Designing a minibinder against Gloeobacter Gsl4224

The target is the Gsl4224 protein from Gloeobacter, or possibly one domain of it: MTVTLQKVETEIIEILMEMTADWDLDVEQIQPQTSLVEELEFASIDYVHLVVEIEEHFQRKLDFSELILRDGKYVSDISVQELVNFVTRKLNQD

The starting binder is 64 residues long: PPFRRYPLSPERRRRYRAVFSELFPEVFEAFEEARRTPGISEEELRSRFPWGSAAEVLFLGPPQ

Structure prediction before any mutation:
């Protein structure tokens, strides 16, 4: 599959907007610098839901453990840009 | 703190459980091992896996 980073960004932001629509967050807009935990208040179940939605949308298994685990430890937070870069890379991978 | 629930059919629950085990393998394995403890109650499982964890949401409901 070949996709542009811009297309992936648009579609991921739409997924995030749908997830958070009724969460009563202080965030007015989801932007590339927006953090999932600090700003969108993700818990573990929200990561699981996000992965399910992204993989259903693109019809691909993307191995998100590579994104959230570094040296066997969970990263503390992820930006929208880091998520988009990861998904774009995985989708364009052979 | 907000308690988020996602509508889960039996099929989607299996999908969420599979993704949970992939993303949080140590938490998933600890929960599965605890669940197999002879005589363990649902209340004791809830106390070991605090409300809001993906393991609690996927396998146990909210407390009454």
């Amino acid at each position: 599959m070949t996709v542009t980073l811009q297309k992936v960004e648009t579609e991921i932001i739409e997924i995030l907007m749908e997830m958070t629509a009724d969460w009563d967050l202080d965030v007015e807009q989801i932007q590339p610098q927006t953090s999932l935990v600090e700003e969108l208040e993700f818990a573990s179940i929200d990561y699981v839901h996000l992965v399910v939605e992204i993989e259903e949308h693109f019809q691909r298994k993307l191995d998100f453990s590579e994104l959230i685990l570094r040296d066997g430890k969970y990263v503390s937070d992820i930006s929208v840009q880091e998520l988009v870069n990861f998904v774009t890379r995985k989708l364009n991978q052979d | 703190p907000p308690f988020r629930r996602y509508p889960l059919s039996p099929e989607r629950r299996r999908r969420y459980r599979a993704v949970f085990s992939e993303l949080f393998p140590e938490v998933f394995e600890a929960f599965e091992e605890a669940r197999r403890t002879p005589g363990i109650s649902e209340e004791e499982l809830r106390s070991r896996f605090p409300w809001g964890s993906a393991a609690e949401v996927l396998f146990l409901g909210p407390p009454q």

The site is mostly helical. Target residues I45, V48, V51, V52, F64 and I68 form a hydrophobic surface, bordered by S44, H49, Y74 and several acidic side chains. The binder lays its first helix across this surface, presenting Y16, V19 and L23, with F24 in the loop just beyond. Its fourth helix covers target I45, while its R4, R12 and R15 pair with target acids.

Every structure and binding outcome here is computed, not measured. Each trial mutates the best design so far, called the incumbent.

Trial 1. Should the R5E variant be expected to bind worse than the starting design?

Prediction: No, it should bind better. Binder position 5 lies in a loop and has no stable contact with the target as either arginine or glutamate. Elsewhere, binder R15 gains a salt bridge to target E55, binder E22 no longer sits near the like charge of target D63, and binder F20 and F24 come off target V48. Any benefit appears to be indirect. R5E is carried forward.

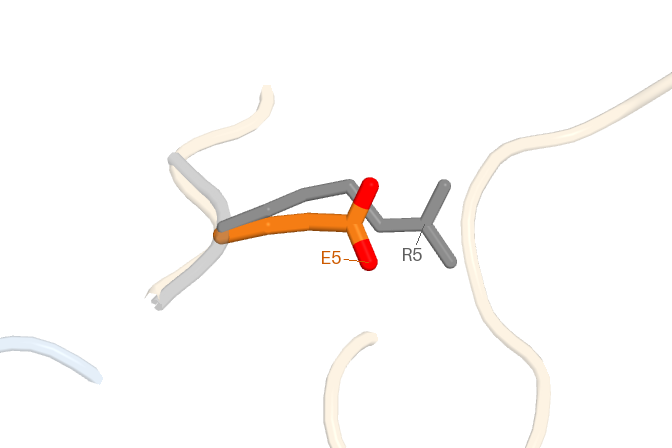
R5E, with the old side chain gray and the new one orange; target residues, blue in close-ups, are too distant to appear here. Here and below, any dashes link polar atoms that lie close in one sampled model; the text goes by what most predictions agree on, which may be fewer bonds.

Trial 2. Is the G52S variant predicted to bind more tightly or more loosely than the incumbent?

Prediction: More loosely. This loop glycine only grazes target A43 and I45, and serine only grazes target S44. Binder S53 gains hydrogen bonds to S44, but binder R15 loses its salt bridge to target E55. Glycine allows backbone shapes that other residues resist, which may matter in this loop.

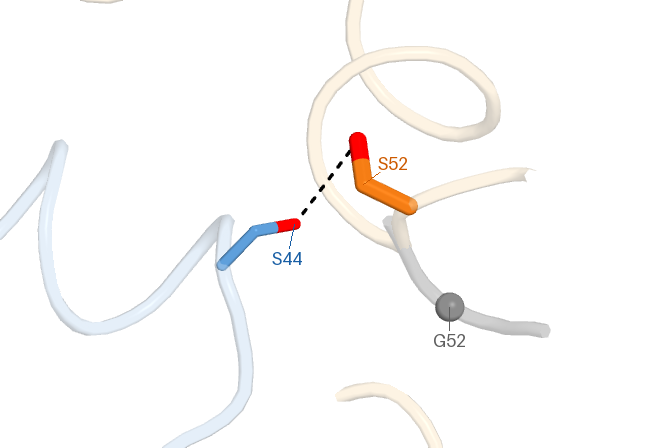
G52S beside target S44, with the old binder laid onto the new pose.

Trial 3. Suppose V19K and L23K go in together. Would that be an upgrade for binding?

Prediction: No, a large downgrade. In the incumbent's first helix, V19 rests against target V48, V51 and V52, and L23 against target V48, V51, F64 and I68. With both lysines, the binder cannot be placed reliably on the target. Burying charges on such an oily surface is the likely problem, though the two mutations cannot be judged separately.

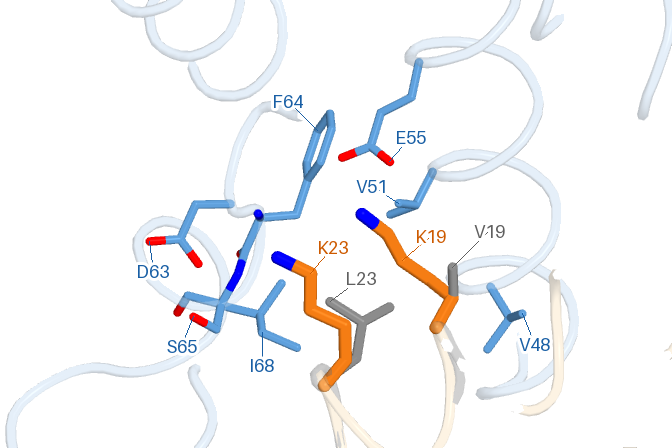
V19K and L23K laid onto the earlier design's pose, among target residues including V48, V51, F64 and I68.

Trial 4. Does the E29A variant outperform the incumbent at binding?

Prediction: No, they perform alike. Position 29, in the binder's second helix, makes no lasting contact with the target before or after. Its charge seems to matter little, and the incumbent stays.

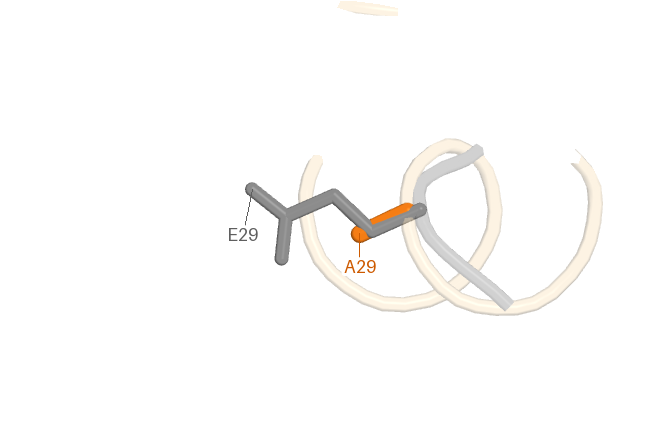
E29A, with no target residue near enough to draw.

Trial 5. What is the effect of Y16F plus E22F on binding?

Prediction: Negative. Both sit in the binder's first helix. F16 still lies against target V48, H49 and V52, but lacks the hydroxyl that bonded to H49. F22 trades a salt bridge with target K61 for packing against target D63 and S65. Either lost polar contact could explain the decline, which comes even though binder Y6 now bonds to H49 and binder F20 and F24 regain V48.

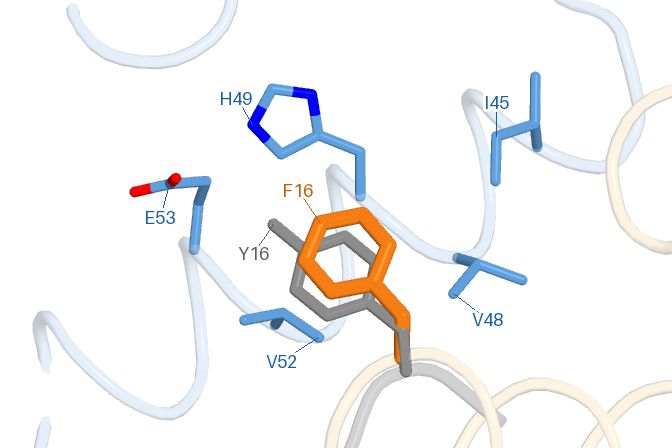
Y16F with target I45, V48, H49, V52 and E53.

Trial 6. Should we expect the Y16L variant to bind worse than the incumbent?

Prediction: Yes, far worse. Leucine reaches the same target residues, V48, H49 and V52, but cannot hydrogen-bond to H49. This single mutation shows how much the modelled interface depends on binder Y16. Since the phenylalanine variant suffers less, the broad ring probably counts as well as the hydroxyl, although E22F clouds that comparison.

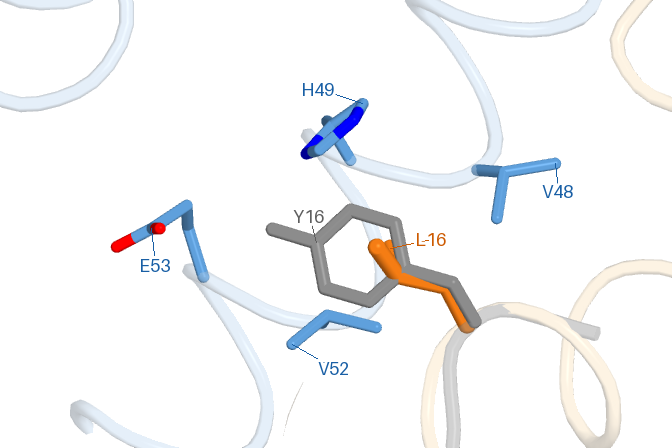
Y16L with target V48, H49, V52 and E53.

Trial 7. Does E26D make the modelled binding tighter or looser?

Prediction: Neither; it should bind about as well. In the binder's second helix, E26 only brushes target Y74. The shorter aspartate lies against that tyrosine and hydrogen-bonds to it, yet brings no clear gain, perhaps because the bond merely replaces one with water. The mutation is not kept.

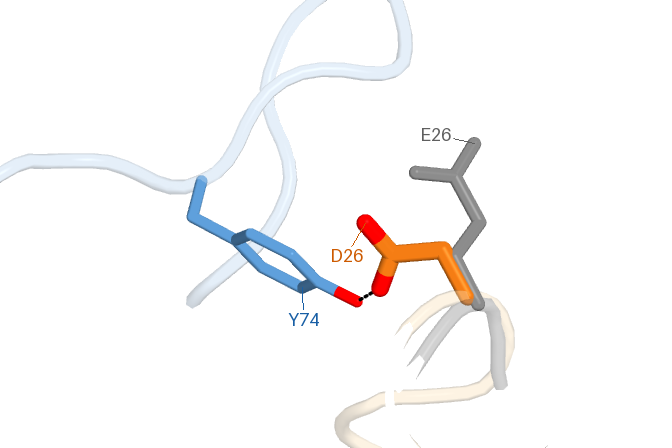
E26D next to target Y74.

Trial 8. Suppose we swap in A54V. Would binding get an upgrade?

Prediction: No, a downgrade. A54, in the binder's fourth helix, nestles against target S44 and I45, with a backbone hydrogen bond to S44. Valine also reaches target V48, but that bond disappears and binder V57 loses touch with I45. The branched side chain may be propping the helix away from the target.

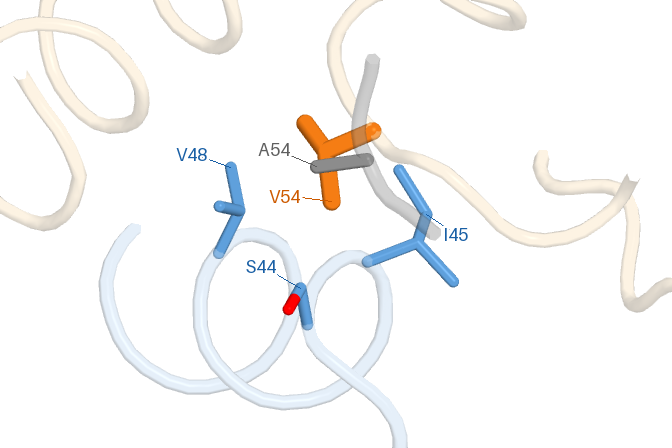
A54V with target S44, I45 and V48.

Trial 9. Does the F24E variant beat the incumbent at binding?

Prediction: No, it underperforms. The binder's loop residue F24 fits among target S44, Y47, I68 and Y74. Glutamate hydrogen-bonds to S44 and Y74 but gives up Y47 and I68, and binder L23 slips off target V51. The new polar bonds apparently do not repay the lost hydrophobic packing.

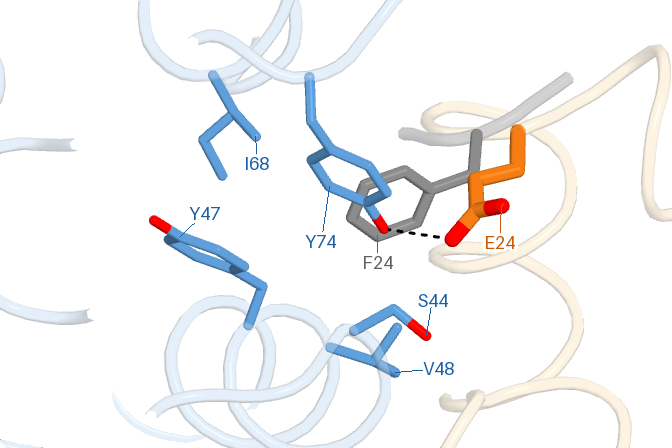
F24E with target S44, Y47, V48, I68 and Y74.

Trial 10. What does L23Y do to binding?

Prediction: Neutral. Tyrosine at this first-helix position keeps target V51 and F64, along with the backbone hydrogen bond to target Y74. It exchanges target V48 and I68 for D63 and S65, while binder F24 picks up V48. There seems to be room for a ring but no reward for it, so leucine stays.

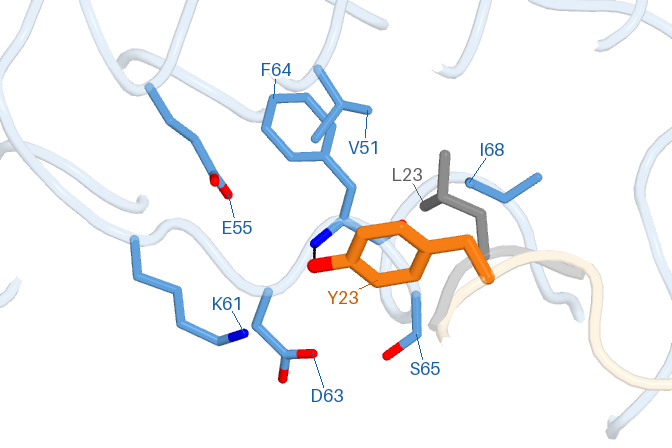
L23Y among target residues including V51, D63, F64, S65 and I68.

Trial 11. Is a variant with S21L and E56V expected to bind worse than the incumbent?

Prediction: No, it should bind better. Binder positions 21 and 56, in the first and fourth helices, have no persistent target contact in either form. Elsewhere, binder G52 gains a backbone-to-backbone hydrogen bond with target I45 and binder F24 gains target V48, while binder L23 loses target V51. The same gains accompany the neutral L23Y, so contacts alone do not explain this result. Both mutations are carried forward, with their separate contributions unknown.

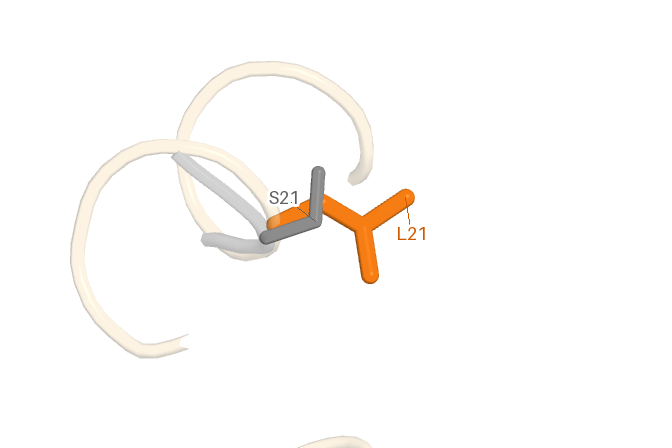
S21L, with no target residue close enough to show.

Trial 12. With Y16R and L23F together, is predicted binding tighter or looser than the incumbent's?

Prediction: Much looser. On the binder's first helix, R16 keeps a hydrogen bond to target H49 and adds a salt bridge to target E53, but stops packing against H49. Binder F23 trades target V48 for V51 and S65, and its neighbour F24 loses target Y47 and I68. The earlier Y16L and L23Y results make the loss of Y16 the stronger suspect, but neither mutation is isolated here.

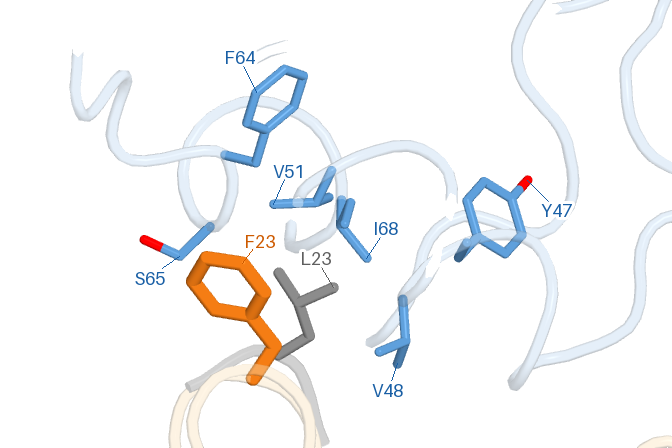
L23F with target Y47, V48, V51, F64, S65 and I68.

Trial 13. Suppose E22H goes in. Is that an upgrade for binding?

Prediction: Yes, an upgrade. This first-helix position gives up its salt bridge to target K61 and hydrogen-bonds to target D63 instead. Next door, binder L23 shifts from target V48 to S65. Histidine can donate a hydrogen bond to aspartate, which may suit this acidic edge better than glutamate or the phenylalanine tried earlier. E22H joins the incumbent.

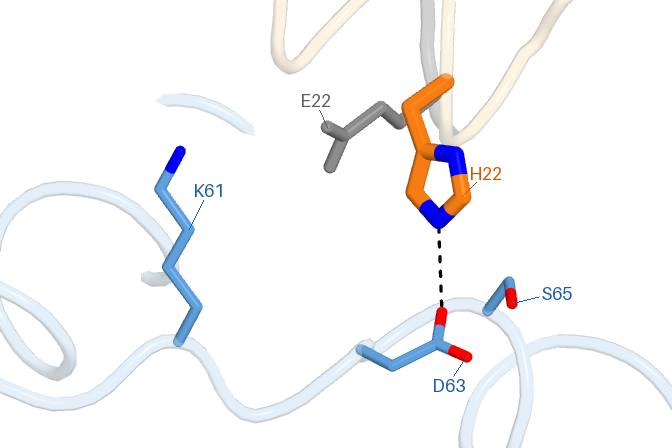
E22H with target K61, D63 and S65.

Trial 14. Does the S53H variant outperform this incumbent at binding?

Prediction: No, it underperforms badly. The binder's loop serine makes only glancing contact with target S44, and histidine finds no steady partner. Binder W51 gains hydrogen bonds to the target backbone at F42 and S44, but binder G52 and A54 lose their backbone bonds to target I45 and S44, and binder V19 leaves target V52. The bulkier residue probably reshapes the loop at its neighbours' expense.

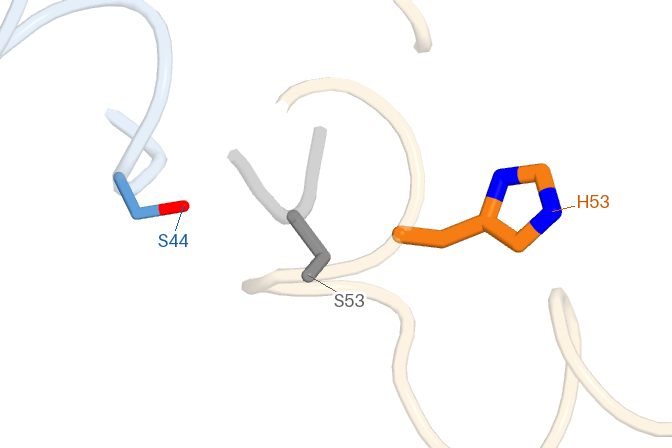
S53H near target S44.

Trial 15. How does F24A affect binding?

Prediction: Negative, and strongly so. In the incumbent, loop residue F24 touches target S44, Y47, V48, I68 and Y74, whereas alanine scarcely reaches Y74. Binder V27, P50 and W51 make new contacts nearby, but binder G52 loses its bond to target I45. Alanine likely leaves the ring's space unfilled, without even the hydrogen bonds that glutamate offers.

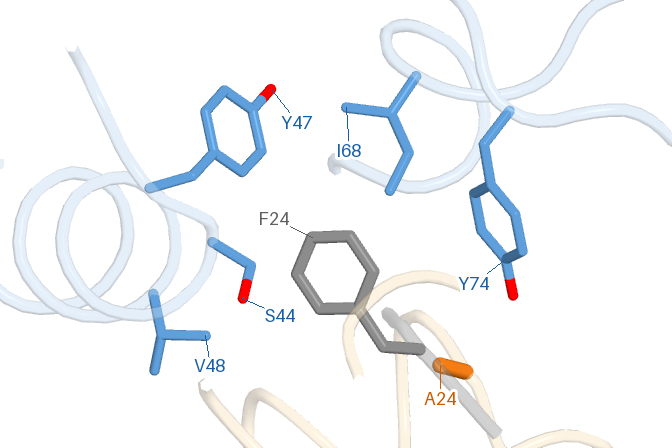
F24A with target S44, Y47, V48, I68 and Y74.

Trial 16. Should F24H combined with G52N be expected to bind worse than the incumbent?

Prediction: Yes, far worse. Of the phenylalanine's partners, binder H24 keeps only target S44. Binder N52 leans on target A43 but lacks glycine's backbone bond to target I45. Both loop positions have already proved sensitive on their own, so either mutation, or both, could be responsible.

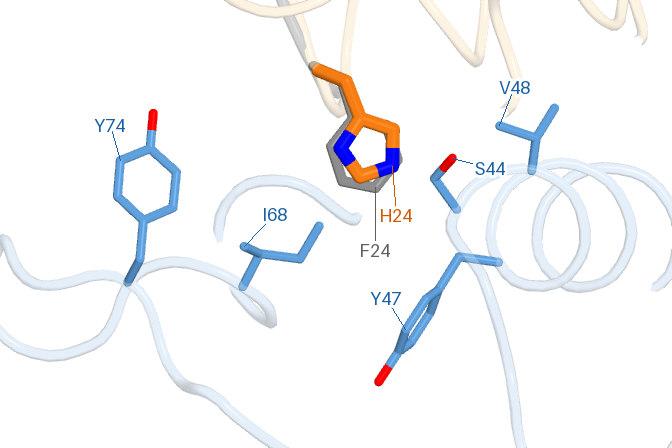
F24H with target S44, Y47, V48, I68 and Y74.

The best design overall carries R5E, S21L, E22H and E56V. Its interface is modelled with confidence, and it is predicted to bind far better than the start: PPFREYPLSPERRRRYRAVFLHLFPEVFEAFEEARRTPGISEEELRSRFPWGSAAVVLFLGPPQ

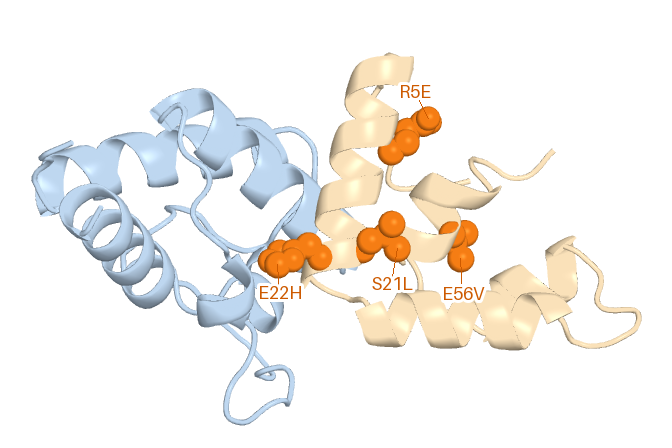
The whole final complex, with the target pale blue, the binder pale orange and the side chains that differ from the start as orange spheres.

The predictions favor a hydrophobic centre with a polar rim. At the centre, they want tyrosine at binder position 16, lying against target V48, H49 and V52 and hydrogen-bonding to H49. They also want phenylalanine at 24, among target S44, Y47, V48, I68 and Y74. Binder V19 and L23 complete the nonpolar face, with tyrosine tolerated at 23.

Near target S44 and I45, the predictions favor small residues. Binder G52, S53 and A54 seem to let the backbone come close enough to hydrogen-bond, while binder Y6, V57 and L58 cover I45. At the rim, histidine at binder position 22 suits target D63. Binder R4, R12 and R15 pair with target D46, E53, E55 and E56, though no trial tests these arginines.

The changes to avoid, as modelled, are lysines at 19 and 23 together, replacements for Y16 or F24, and extra bulk at 52 through 54. A new hydrogen bond or salt bridge does not guarantee a gain, and positions off the interface deserve attention too: of the retained mutations, only E22H makes a steady contact with the target.